A lone tryptophan, with its broad aromatic face, stands out at this site on an oxalate-binding protein from a BD1-7 clade bacterium. The binder is an antibody Fv, and each mutant is built on the best design so far, called the reference. All structures and effects on binding described here come from computer prediction, not from measurements at the bench.

Target sequence: MKKLNIYADSTEAINGTDNTQWSALFDHEPLANVARIRLQPGIVQDRHFHRNGADIFIIIEGQGRLIYGDVSTKTEALVEEKSLEVARGDVYFIDPFQMHALENTGKNDLVWLNIAPGDHADIDCVYMR

Starting antibody: VH: QVQLLESGGGLVQPGGSLRLSCAASGFRVIDSAMSWVRQAPGKGLEWVSGIDNIDDSTYYADSVKGRFTISRDNSKNTLYLQMNSLRAEDTAVYYCARVSRYYGALLFHSYWGQGTLVTVSS VL: QSVLTQPPSASGTPGQRVTISCSGSSSNIGGYVISWYQQLPGTAPKLLIYKNTKRQSGVPDRFSGSKSGTSASLAISGLQSEDEADYYCSAYDGGSARFVFGGGTKLTVL

Co-folded model of the target and the binder:
Amino acid sequence: MKKLNIYADSTEAINGTDNTQWSALFDHEPLANVARIRLQPGIVQDRHFHRNGADIFIIIEGQGRLIYGDVSTKTEALVEEKSLEVARGDVYFIDPFQMHALENTGKNDLVWLNIAPGDHADIDCVYMR
Amino acid sequence: QVQLLESGGGLVQPGGSLRLSCAASGFRVIDSAMSWVRQAPGKGLEWVSGIDNIDDSTYYADSVKGRFTISRDNSKNTLYLQMNSLRAEDTAVYYCARVSRYYGALLFHSYWGQGTLVTVSS
Amino acid sequence: QSVLTQPPSASGTPGQRVTISCSGSSSNIGGYVISWYQQLPGTAPKLLIYKNTKRQSGVPDRFSGSKSGTSASLAISGLQSEDEADYYCSAYDGGSARFVFGGGTKLTVL
């Protein structure tokens, strides 16, 4: 049995090349990994999708915009791009072949949990071109 | 299962050119960041060049910039290193390696090929 | 001269604990994860430790990694003759947008 606290400061944060700041909270291969991800104001994630399995996003602090859209399974091209506002307490399920990216449109950090298969952070992560 | 297989090494004179290939299987090269890393005889590992899978940006160590070009052919699932104006100090085993990423972060070289030897000598 | 600094050599006797240090800066180790590679004589490097502390599949638990500030350490407990190899640390450097490697440490088992 493992226990963690999503607000504990004991986890070292690491910078992404897109200026996301992430903390790996829980690695339970092969079931799922849990990460806490932080965006500073004005920062947007790189747009991406996954071919297998779903992501669960849980917004725990701040507000922003979820950029999303369906991706063709034949061409892997984005069909169209949409957005919706996100805020603390929102939970999103992202299916395979759904492009997504979070943008911090607020004044404070946007922080969320990502619960997903471990390969979504790496080999099953397809960036839009 | 991820596999990387380098080829194209050999003996070449100073000032010459050579193209290295790295055939990949178990993943698509278009979906991954990749590196070339070299090791001169009796020396340590030196990162040489990289290509990012997000925007196809290419990066080079100062020692090779302007002389080497990294590229890939996604239809053949193959990474290349074109080496021009070769010098004796370019003599090394050249490794192809896959870069693992986490939420946009480039982290580490998770898979390595067996390497291909390049000898620059007159 | 390497951006990441490692001792050029280390040694121990079977059963002992050996540590190998890796020193960098805020633009690499301080802001990014460290990884460690083992290179046995005549072979390609293999990933040993990733994300500062995680062992790659098949790596014995006597290998451990740690990171503090801009420094990192690889520890090998219960040293065995098969651990005789070169060890390299590596990290992404955000200031130069490049990967950097340590100069390597030749570990001798006496």
């Amino acid at each position: 049995m493992k226990k963690l606290n999503i607000y504990a400061d004991s986890t070292e944060a690491i910078n992404g090349t897109d200026n996301t700041q992430w903390s790996a909270l829980f690695d339970h291969e092969p079931l799922a990994n849990v990460a806490r991800i932080r965006l500073q104001p004005g920062i947007v994630q790189d747009r991406h999708f996954h071919r297998n399995g779903a992501d669960i996003f849980i917004i725990i602090e701040g507000q922003g915009r979820l950029i999303y859209g369906d991706v063709s399974t034949k061409t892997e091209a984005l069909v169209e791009e949409k957005s919706l506002e996100v805020a603390r307490g929102d939970v999103y399920f992202i299916d395979p072949f759904q492009m997504h990216a979070l943008e911090n449109t607020g004044k404070n950090d946007l922080v969320w949990l990502n619960i997903a298969p471990g390969d979504h952070a790496d080999i099953d992560c397809v960036y839009m071109r | 299962q991820v596999q990387l297989l380098e080829s194209g090494g050999g003996l070449v004179q100073p000032g010459g050119s050579l193209r290295l290939s790295c055939a990949a299987s178990g993943f698509r090269v278009i979906d991954s960041a990749m590196s070339w890393v070299r090791q001169a005889p009796g020396k340590g590992l030196e990162w040489v060049s990289g290509i990012d899978n997000i925007d196809d940006s290419t990066y080079y160590a100062d020692s090779v910039k302007g002389r080497f070009t990294i590229s890939r052919d996604n239809s053949k699932n193959t990474l290349y290193l074109q080496m021009n104006s070769l010098r004796a100090e370019d003599t090394a085993v050249y490794y192809c390696a896959r870069v693992s990423r986490y939420y946009g972060a480039l982290l580490f070289h998770s898979y390595w090929g067996q390497g291909t030897l390049v000898t620059v000598s007159s | 001269q390497s951006v990441l600094t490692q001792p050029p050599s280390a040694s121990g006797t079977p059963g002992q604990r050996v540590t190998i240090s890796c020193s960098g800066s805020s633009s690499n180790i301080g802001g990014y994860v460290i990884s460690w590679y083992q290179q046995l004589p005549g072979t390609a490097p293999k990933l040993l430790i990733y994300k500062n502390t995680k062992r790659q599949s098949g790596v014995p638990d006597r290998f451990s990694g740690s990171k503090s500030g801009t420094s990192a350490s690889l520890a090998i407990s219960g040293l065995q003759s098969e651990d005789e190899a070169d060890y390299y640390c590596s990290a992404y450097d955000g200031g130069s947008a490049r990967f950097v490697f340590g100069g390597g440490t030749k570990l001798t088992v006496l």

Numbering runs sequentially along each chain. Antibody residues are marked heavy or light, and unmarked residues belong to the target.

## Two tyrosines

What happens with heavy Y102T and light Y32N? Predicted affinity falls, and the starting design remains the reference. Heavy Tyr102 in CDR-H3 rests against Trp22, Ala35 and Ala121, and light Tyr32 in CDR-L1 against Asn15. The mutant cannot be placed reliably on the target, so lost aromatic packing is only a plausible cause.

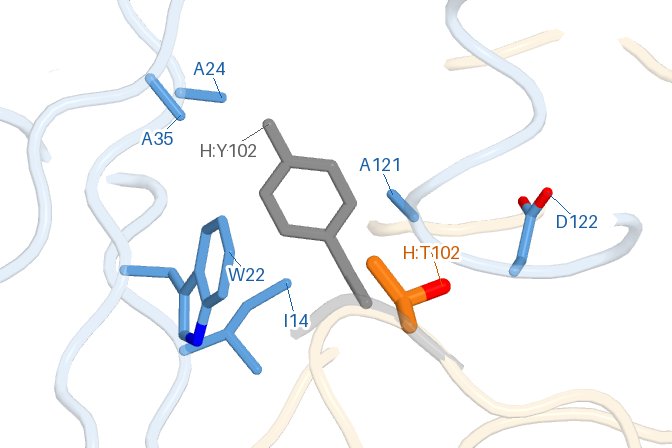
Heavy Y102T near Trp22, Ala35 and Ala121, with the old side chain gray, the new one orange and target residues blue. In every panel, a dashed line is a polar contact in that particular model; the text follows the consensus of the predictions, so the two can differ.

## A charge and a hydroxyl

How does heavy D56R/G104S fare? Predicted affinity rises, making this the reference. Heavy Gly104 in CDR-H3 already bonds to Thr17 through its backbone. Serine keeps that link, fits against Gly16, and adds hydrogen bonds to Asp18 and Thr20 and a backbone bond to Tyr127. These gains may outweigh the salt bridge to Arg129 lost with heavy Asp56 in CDR-H2.

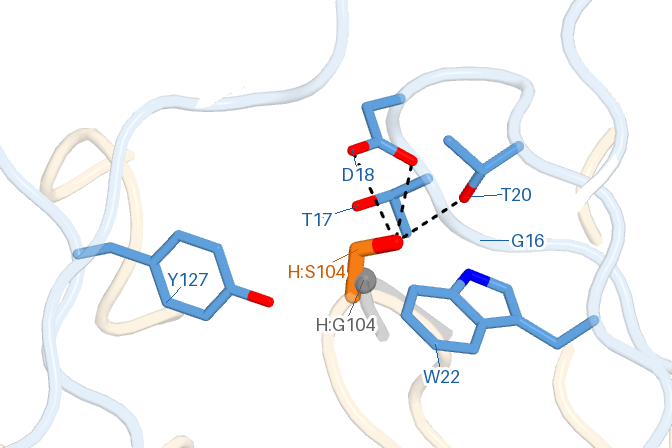
Heavy G104S among Gly16, Thr17, Asp18, Thr20 and Tyr127.

## Across four loops

What comes of heavy R28Y/F108D with light K51Y/A97P? Predicted affinity is higher, and all four carry forward. In CDR-H1, heavy Tyr28 leans on Arg51, where arginine had brought like charges together. In CDR-L2, light Tyr51 meets the nonpolar Ile14 and Ala24, whereas lysine had no lasting partner. Either could help, though neither is tested alone. The other two positions make no stable contact before or after.

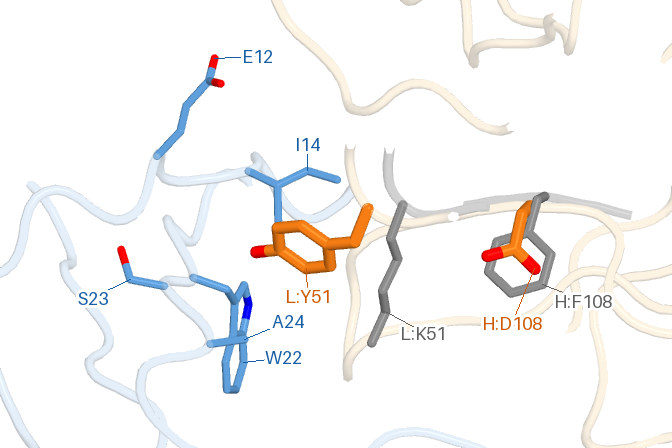
Light K51Y and heavy F108D, shown with Ile14, Trp22 and Ala24.

## An isomer and an arginine

Does heavy I54L/R98T help? No, predicted affinity falls sharply. Heavy Arg98 in CDR-H3 forms a salt bridge with Asp122 that a short, neutral threonine cannot supply, and heavy Arg101 also loses its backbone bond to that aspartate. In CDR-H2, heavy Leu54 keeps isoleucine's contact with Tyr127 but drops Asp46. The weakened hold on Asp122 is a likely contributor.

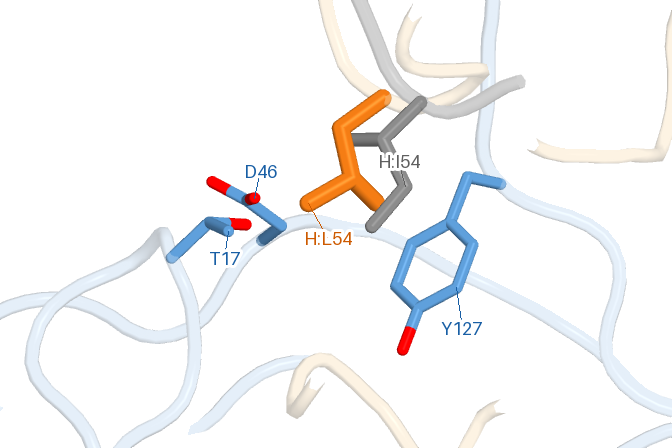
Heavy I54L beside Asp46 and Tyr127.

## Methionine and asparagine

And heavy I54M/A105N? Predicted affinity is much lower. Heavy Met54 retains both Asp46 and Tyr127. Heavy Asn105 in CDR-H3 touches Trp22 as well as alanine's partner Ile14, while heavy Ser104 loses Gly16. A polar amide may sit poorly against these hydrophobic groups, but the contacts do not clearly explain so large a drop.

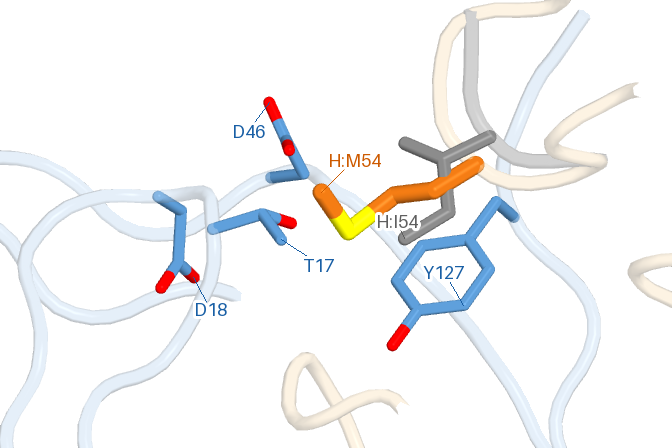
Heavy I54M with Asp46 and Tyr127.

## Along CDR-H3

What does heavy S100F/L107K do? Predicted affinity falls steeply. Heavy Phe100 presses against Asp122, which serine only grazes, and heavy Lys107 gives up leucine's faint contact with Ile14. Covering a carboxylate with a ring that offers no hydrogen bond could be costly, as could the added charge.

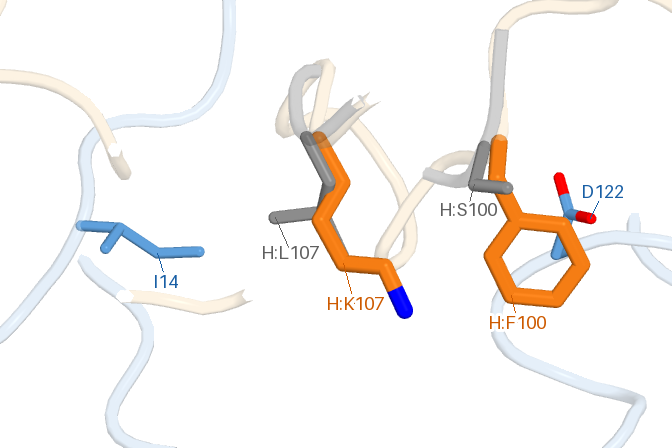
Heavy S100F/L107K with Asp122 and Ile14.

## The light chain's edge

Does light Y32L/G95S make a difference? Yes, predicted affinity rises, and the mutant becomes the reference. Light Leu32 loses tyrosine's marginal contact with Asn15, while light Ser95 in CDR-L3 just reaches Thr17. Such faint contacts leave the gain unexplained.

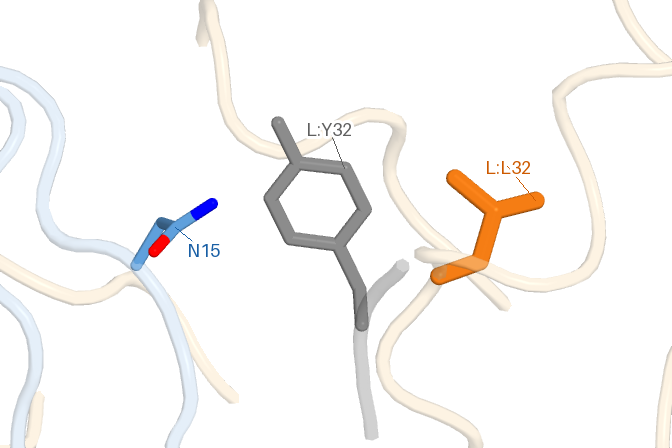
Light Y32L near Asn15.

## Two starting residues

What if heavy S104G and light Y51K restore the original residues? Predicted affinity is far lower. Of serine's contacts, heavy Gly104 keeps only the backbone bond to Tyr127. Light Lys51 merely brushes Ile14 and Asp27, where tyrosine lies against Ile14 and bonds to the backbone of Glu12 and Trp22. Both losses probably matter.

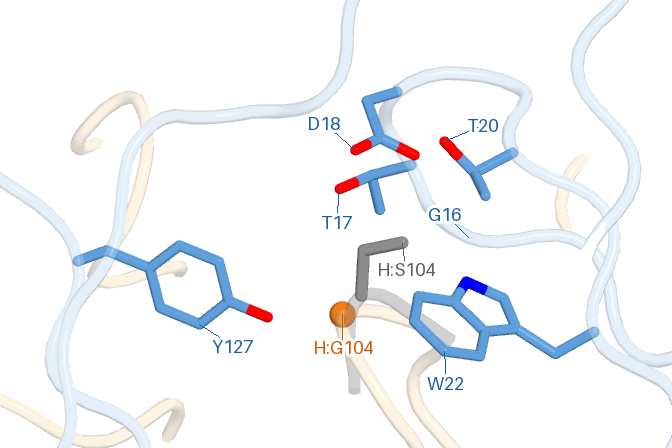
Heavy S104G beside Thr17, Asp18, Trp22 and Tyr127.

## Three hydrophobic swaps

How do heavy V99I/L107M and light V33I perform? Predicted affinity is higher, so all three join the reference. Heavy Ile99 loses a faint touch on Asp122, light Ile33 leaves Ile14, and heavy Met107 skims Ile14 as leucine did. The benefit may be indirect: heavy Phe27 now meets Ile123, light Lys54 meets Ile14, and light Tyr51 bonds to the Asn15 backbone.

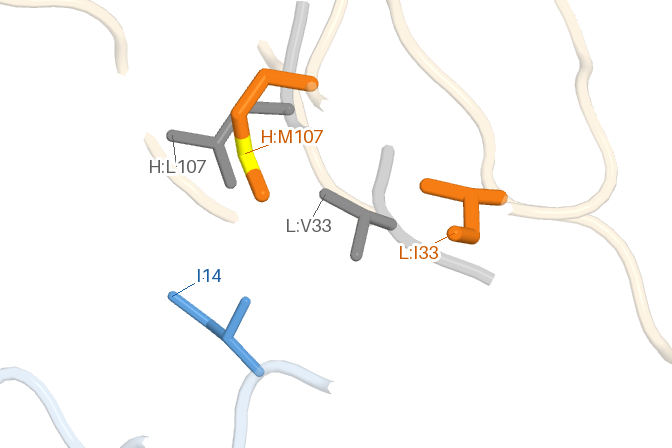
Heavy L107M and light V33I around Ile14.

## A pair of glycines

What follows from heavy Y103G/S104G? Predicted affinity falls a long way. Heavy Tyr103 nestles against Trp22, His120 and Ala121, hydrogen-bonds to Asn114, and uses its backbone to bond with Ala121 and Tyr127. Glycine leaves only glancing contacts there, and heavy Gly104 holds just Tyr127. Adjacent glycines probably also make the loop floppier.

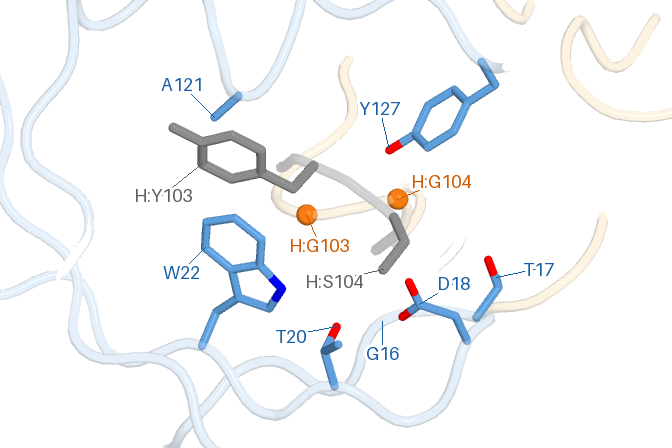
Heavy Y103G/S104G with Thr17, Trp22, Ala121 and Tyr127.

## Two aromatic positions

Where does heavy F27Y/Y103V lead? To much lower predicted affinity. No dependable binding geometry emerges. Heavy Phe27 in CDR-H1, which lies on Ile123, gains only a hydroxyl, so suspicion falls on heavy Val103, probably too short to fill tyrosine's place by Trp22 and unable to supply its bond to Asn114.

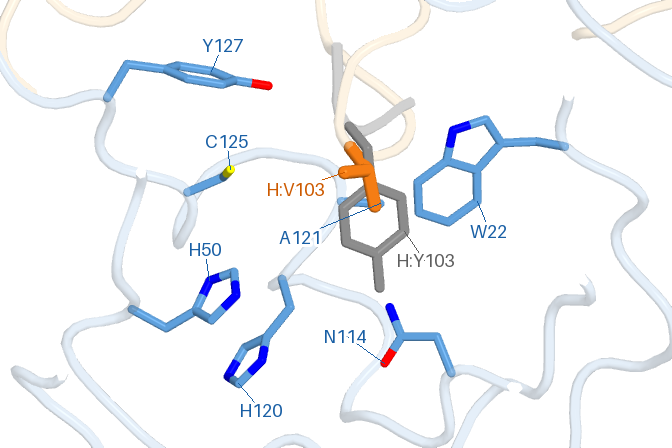
Heavy Y103V among Trp22, Asn114, His120 and Ala121.

## Prolines in the loop

How about heavy Y103F/S104P/M107P? Predicted affinity falls markedly, and the mutant's placement is uncertain. Phenylalanine lacks the hydroxyl suited to Asn114. Proline removes the hydroxyl and backbone NH of heavy Ser104 and replaces heavy Met107 near Ile14. Lost hydrogen bonds and a distorted loop are both plausible causes.

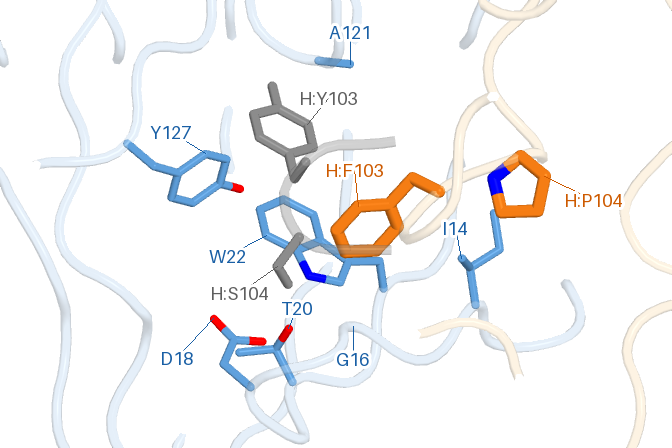
Heavy Y103F/S104P laid onto the reference's pose, near Asp18, Trp22 and Tyr127.

## Three heavy chain reversions

What is the effect of heavy R56D/S104G/M107L? Predicted affinity is far lower. Heavy Asp56 replaces a like-charge pairing with a salt bridge to Arg129, and heavy Leu107 sits more firmly on Ile14. Both look favorable, which points toward heavy Gly104, left with only a backbone link to Thr17.

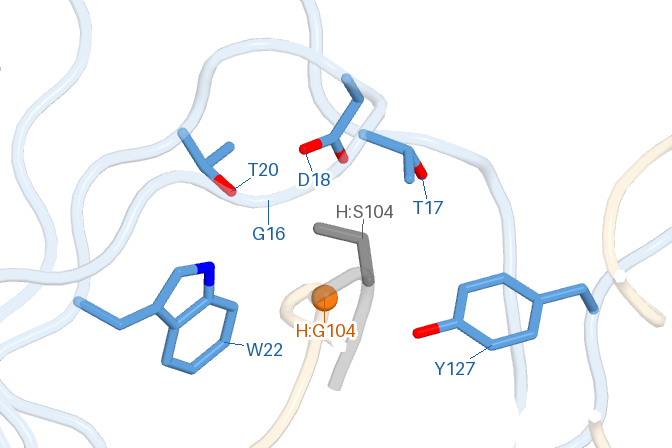
Heavy S104G facing Thr17, Asp18 and Thr20.

## An amide and two reversions

What about heavy D52N/S104G with light Y51K? Again predicted affinity falls sharply. Heavy position 52 in CDR-H2 has no lasting partner either way. Heavy Gly104 loses Gly16, Asp18 and Thr20, while light Lys51 keeps Ile14 but lacks the bond to Asn15. This echoes the earlier double reversion.

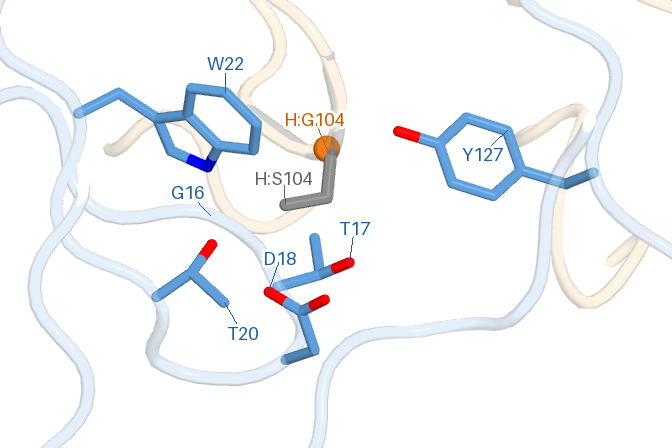
Heavy S104G next to Gly16, Asp18 and Thr20.

## Within CDR-L2

Does light Y51R/T53L improve on the reference? No, predicted affinity is lower. Light Arg51 still lies along Ile14 but loses the Asn15 backbone bond. Light Leu53 drops threonine's slight contact with Glu12, and light Lys54 leaves Ile14. A flexible, charged side chain may suit this patch less well than tyrosine.

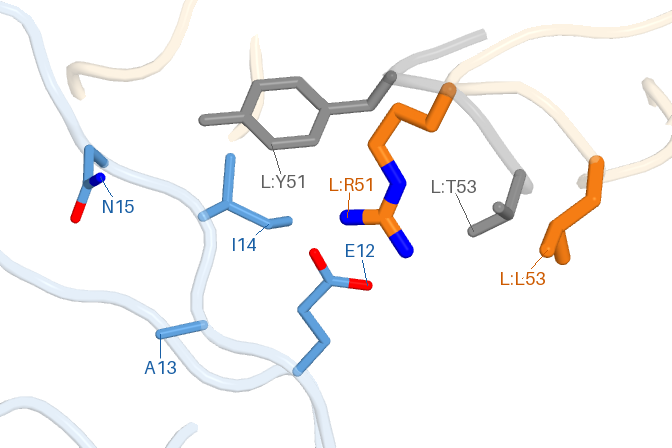
Light Y51R/T53L beside Glu12, Ile14 and Asn15.

## Alanine and arginine

How does heavy S104A fare with light Y51R? Predicted affinity falls. Heavy Ala104 preserves the Gly16 contact and the backbone bonds but has no hydroxyl for Asp18 and Thr20. Light Arg51 trades the Asn15 bond for a salt bridge with Asp27. The drop is smaller than in the glycine mutants, suggesting that alanine does part of serine's job, though the accompanying substitutions differ.

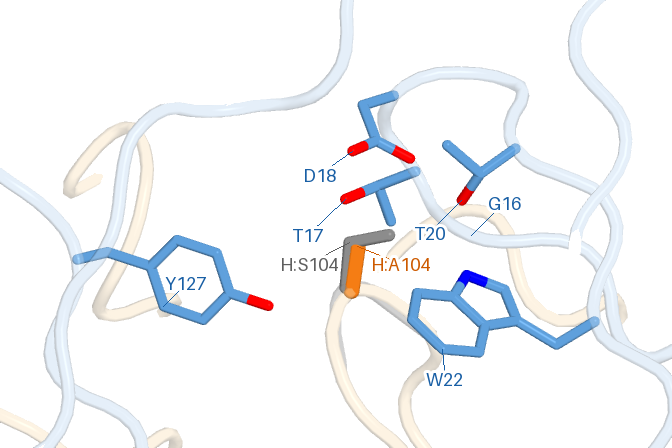
Heavy S104A with Gly16, Thr17, Asp18 and Thr20.

## What this target wants

The best design carries heavy R28Y/D56R/V99I/G104S/L107M/F108D and light Y32L/V33I/K51Y/G95S/A97P. Its predicted affinity is much higher than the starting antibody's, and its interface is modelled with confidence.

Final antibody: VH: QVQLLESGGGLVQPGGSLRLSCAASGFYVIDSAMSWVRQAPGKGLEWVSGIDNIDRSTYYADSVKGRFTISRDNSKNTLYLQMNSLRAEDTAVYYCARISRYYSALMDHSYWGQGTLVTVSS VL: QSVLTQPPSASGTPGQRVTISCSGSSSNIGGLIISWYQQLPGTAPKLLIYYNTKRQSGVPDRFSGSKSGTSASLAISGLQSEDEADYYCSAYDGSSPRFVFGGGTKLTVL

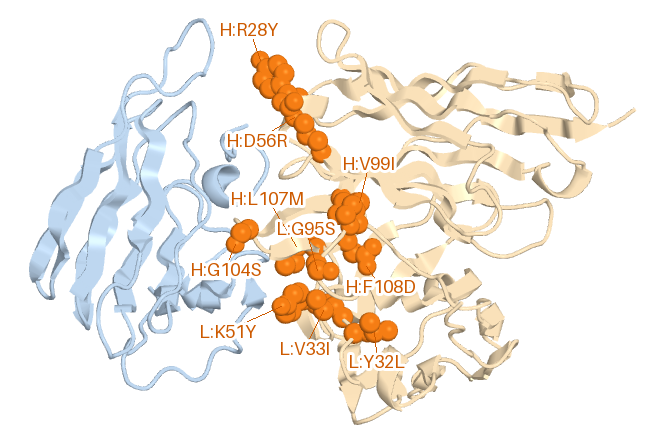
The final complex, with the target pale blue, the binder pale orange and side chains that differ from the start as orange spheres.

The predictions favor an interface centered on CDR-H3. Heavy Tyr102 and heavy Tyr103 supply rings for Trp22 and Ala121, and the latter also bonds to Asn114. Heavy Ser104 offers a small hydroxyl to Asp18 and Thr20, while heavy Arg98 and heavy Ser100 meet Asp122 with a positive charge and a hydrogen bond. Around this core, the preferred residues are light Tyr51 against Ile14, heavy Tyr28 against Arg51 and heavy Ile54 against Tyr127.

Because substitutions always come in groups, each preference is an inference. Taken together, the predictions argue against shrinking the CDR-H3 tyrosines, putting glycine or proline at heavy 104, placing lysine or arginine at light 51, or taking away the polar partners of Asp122.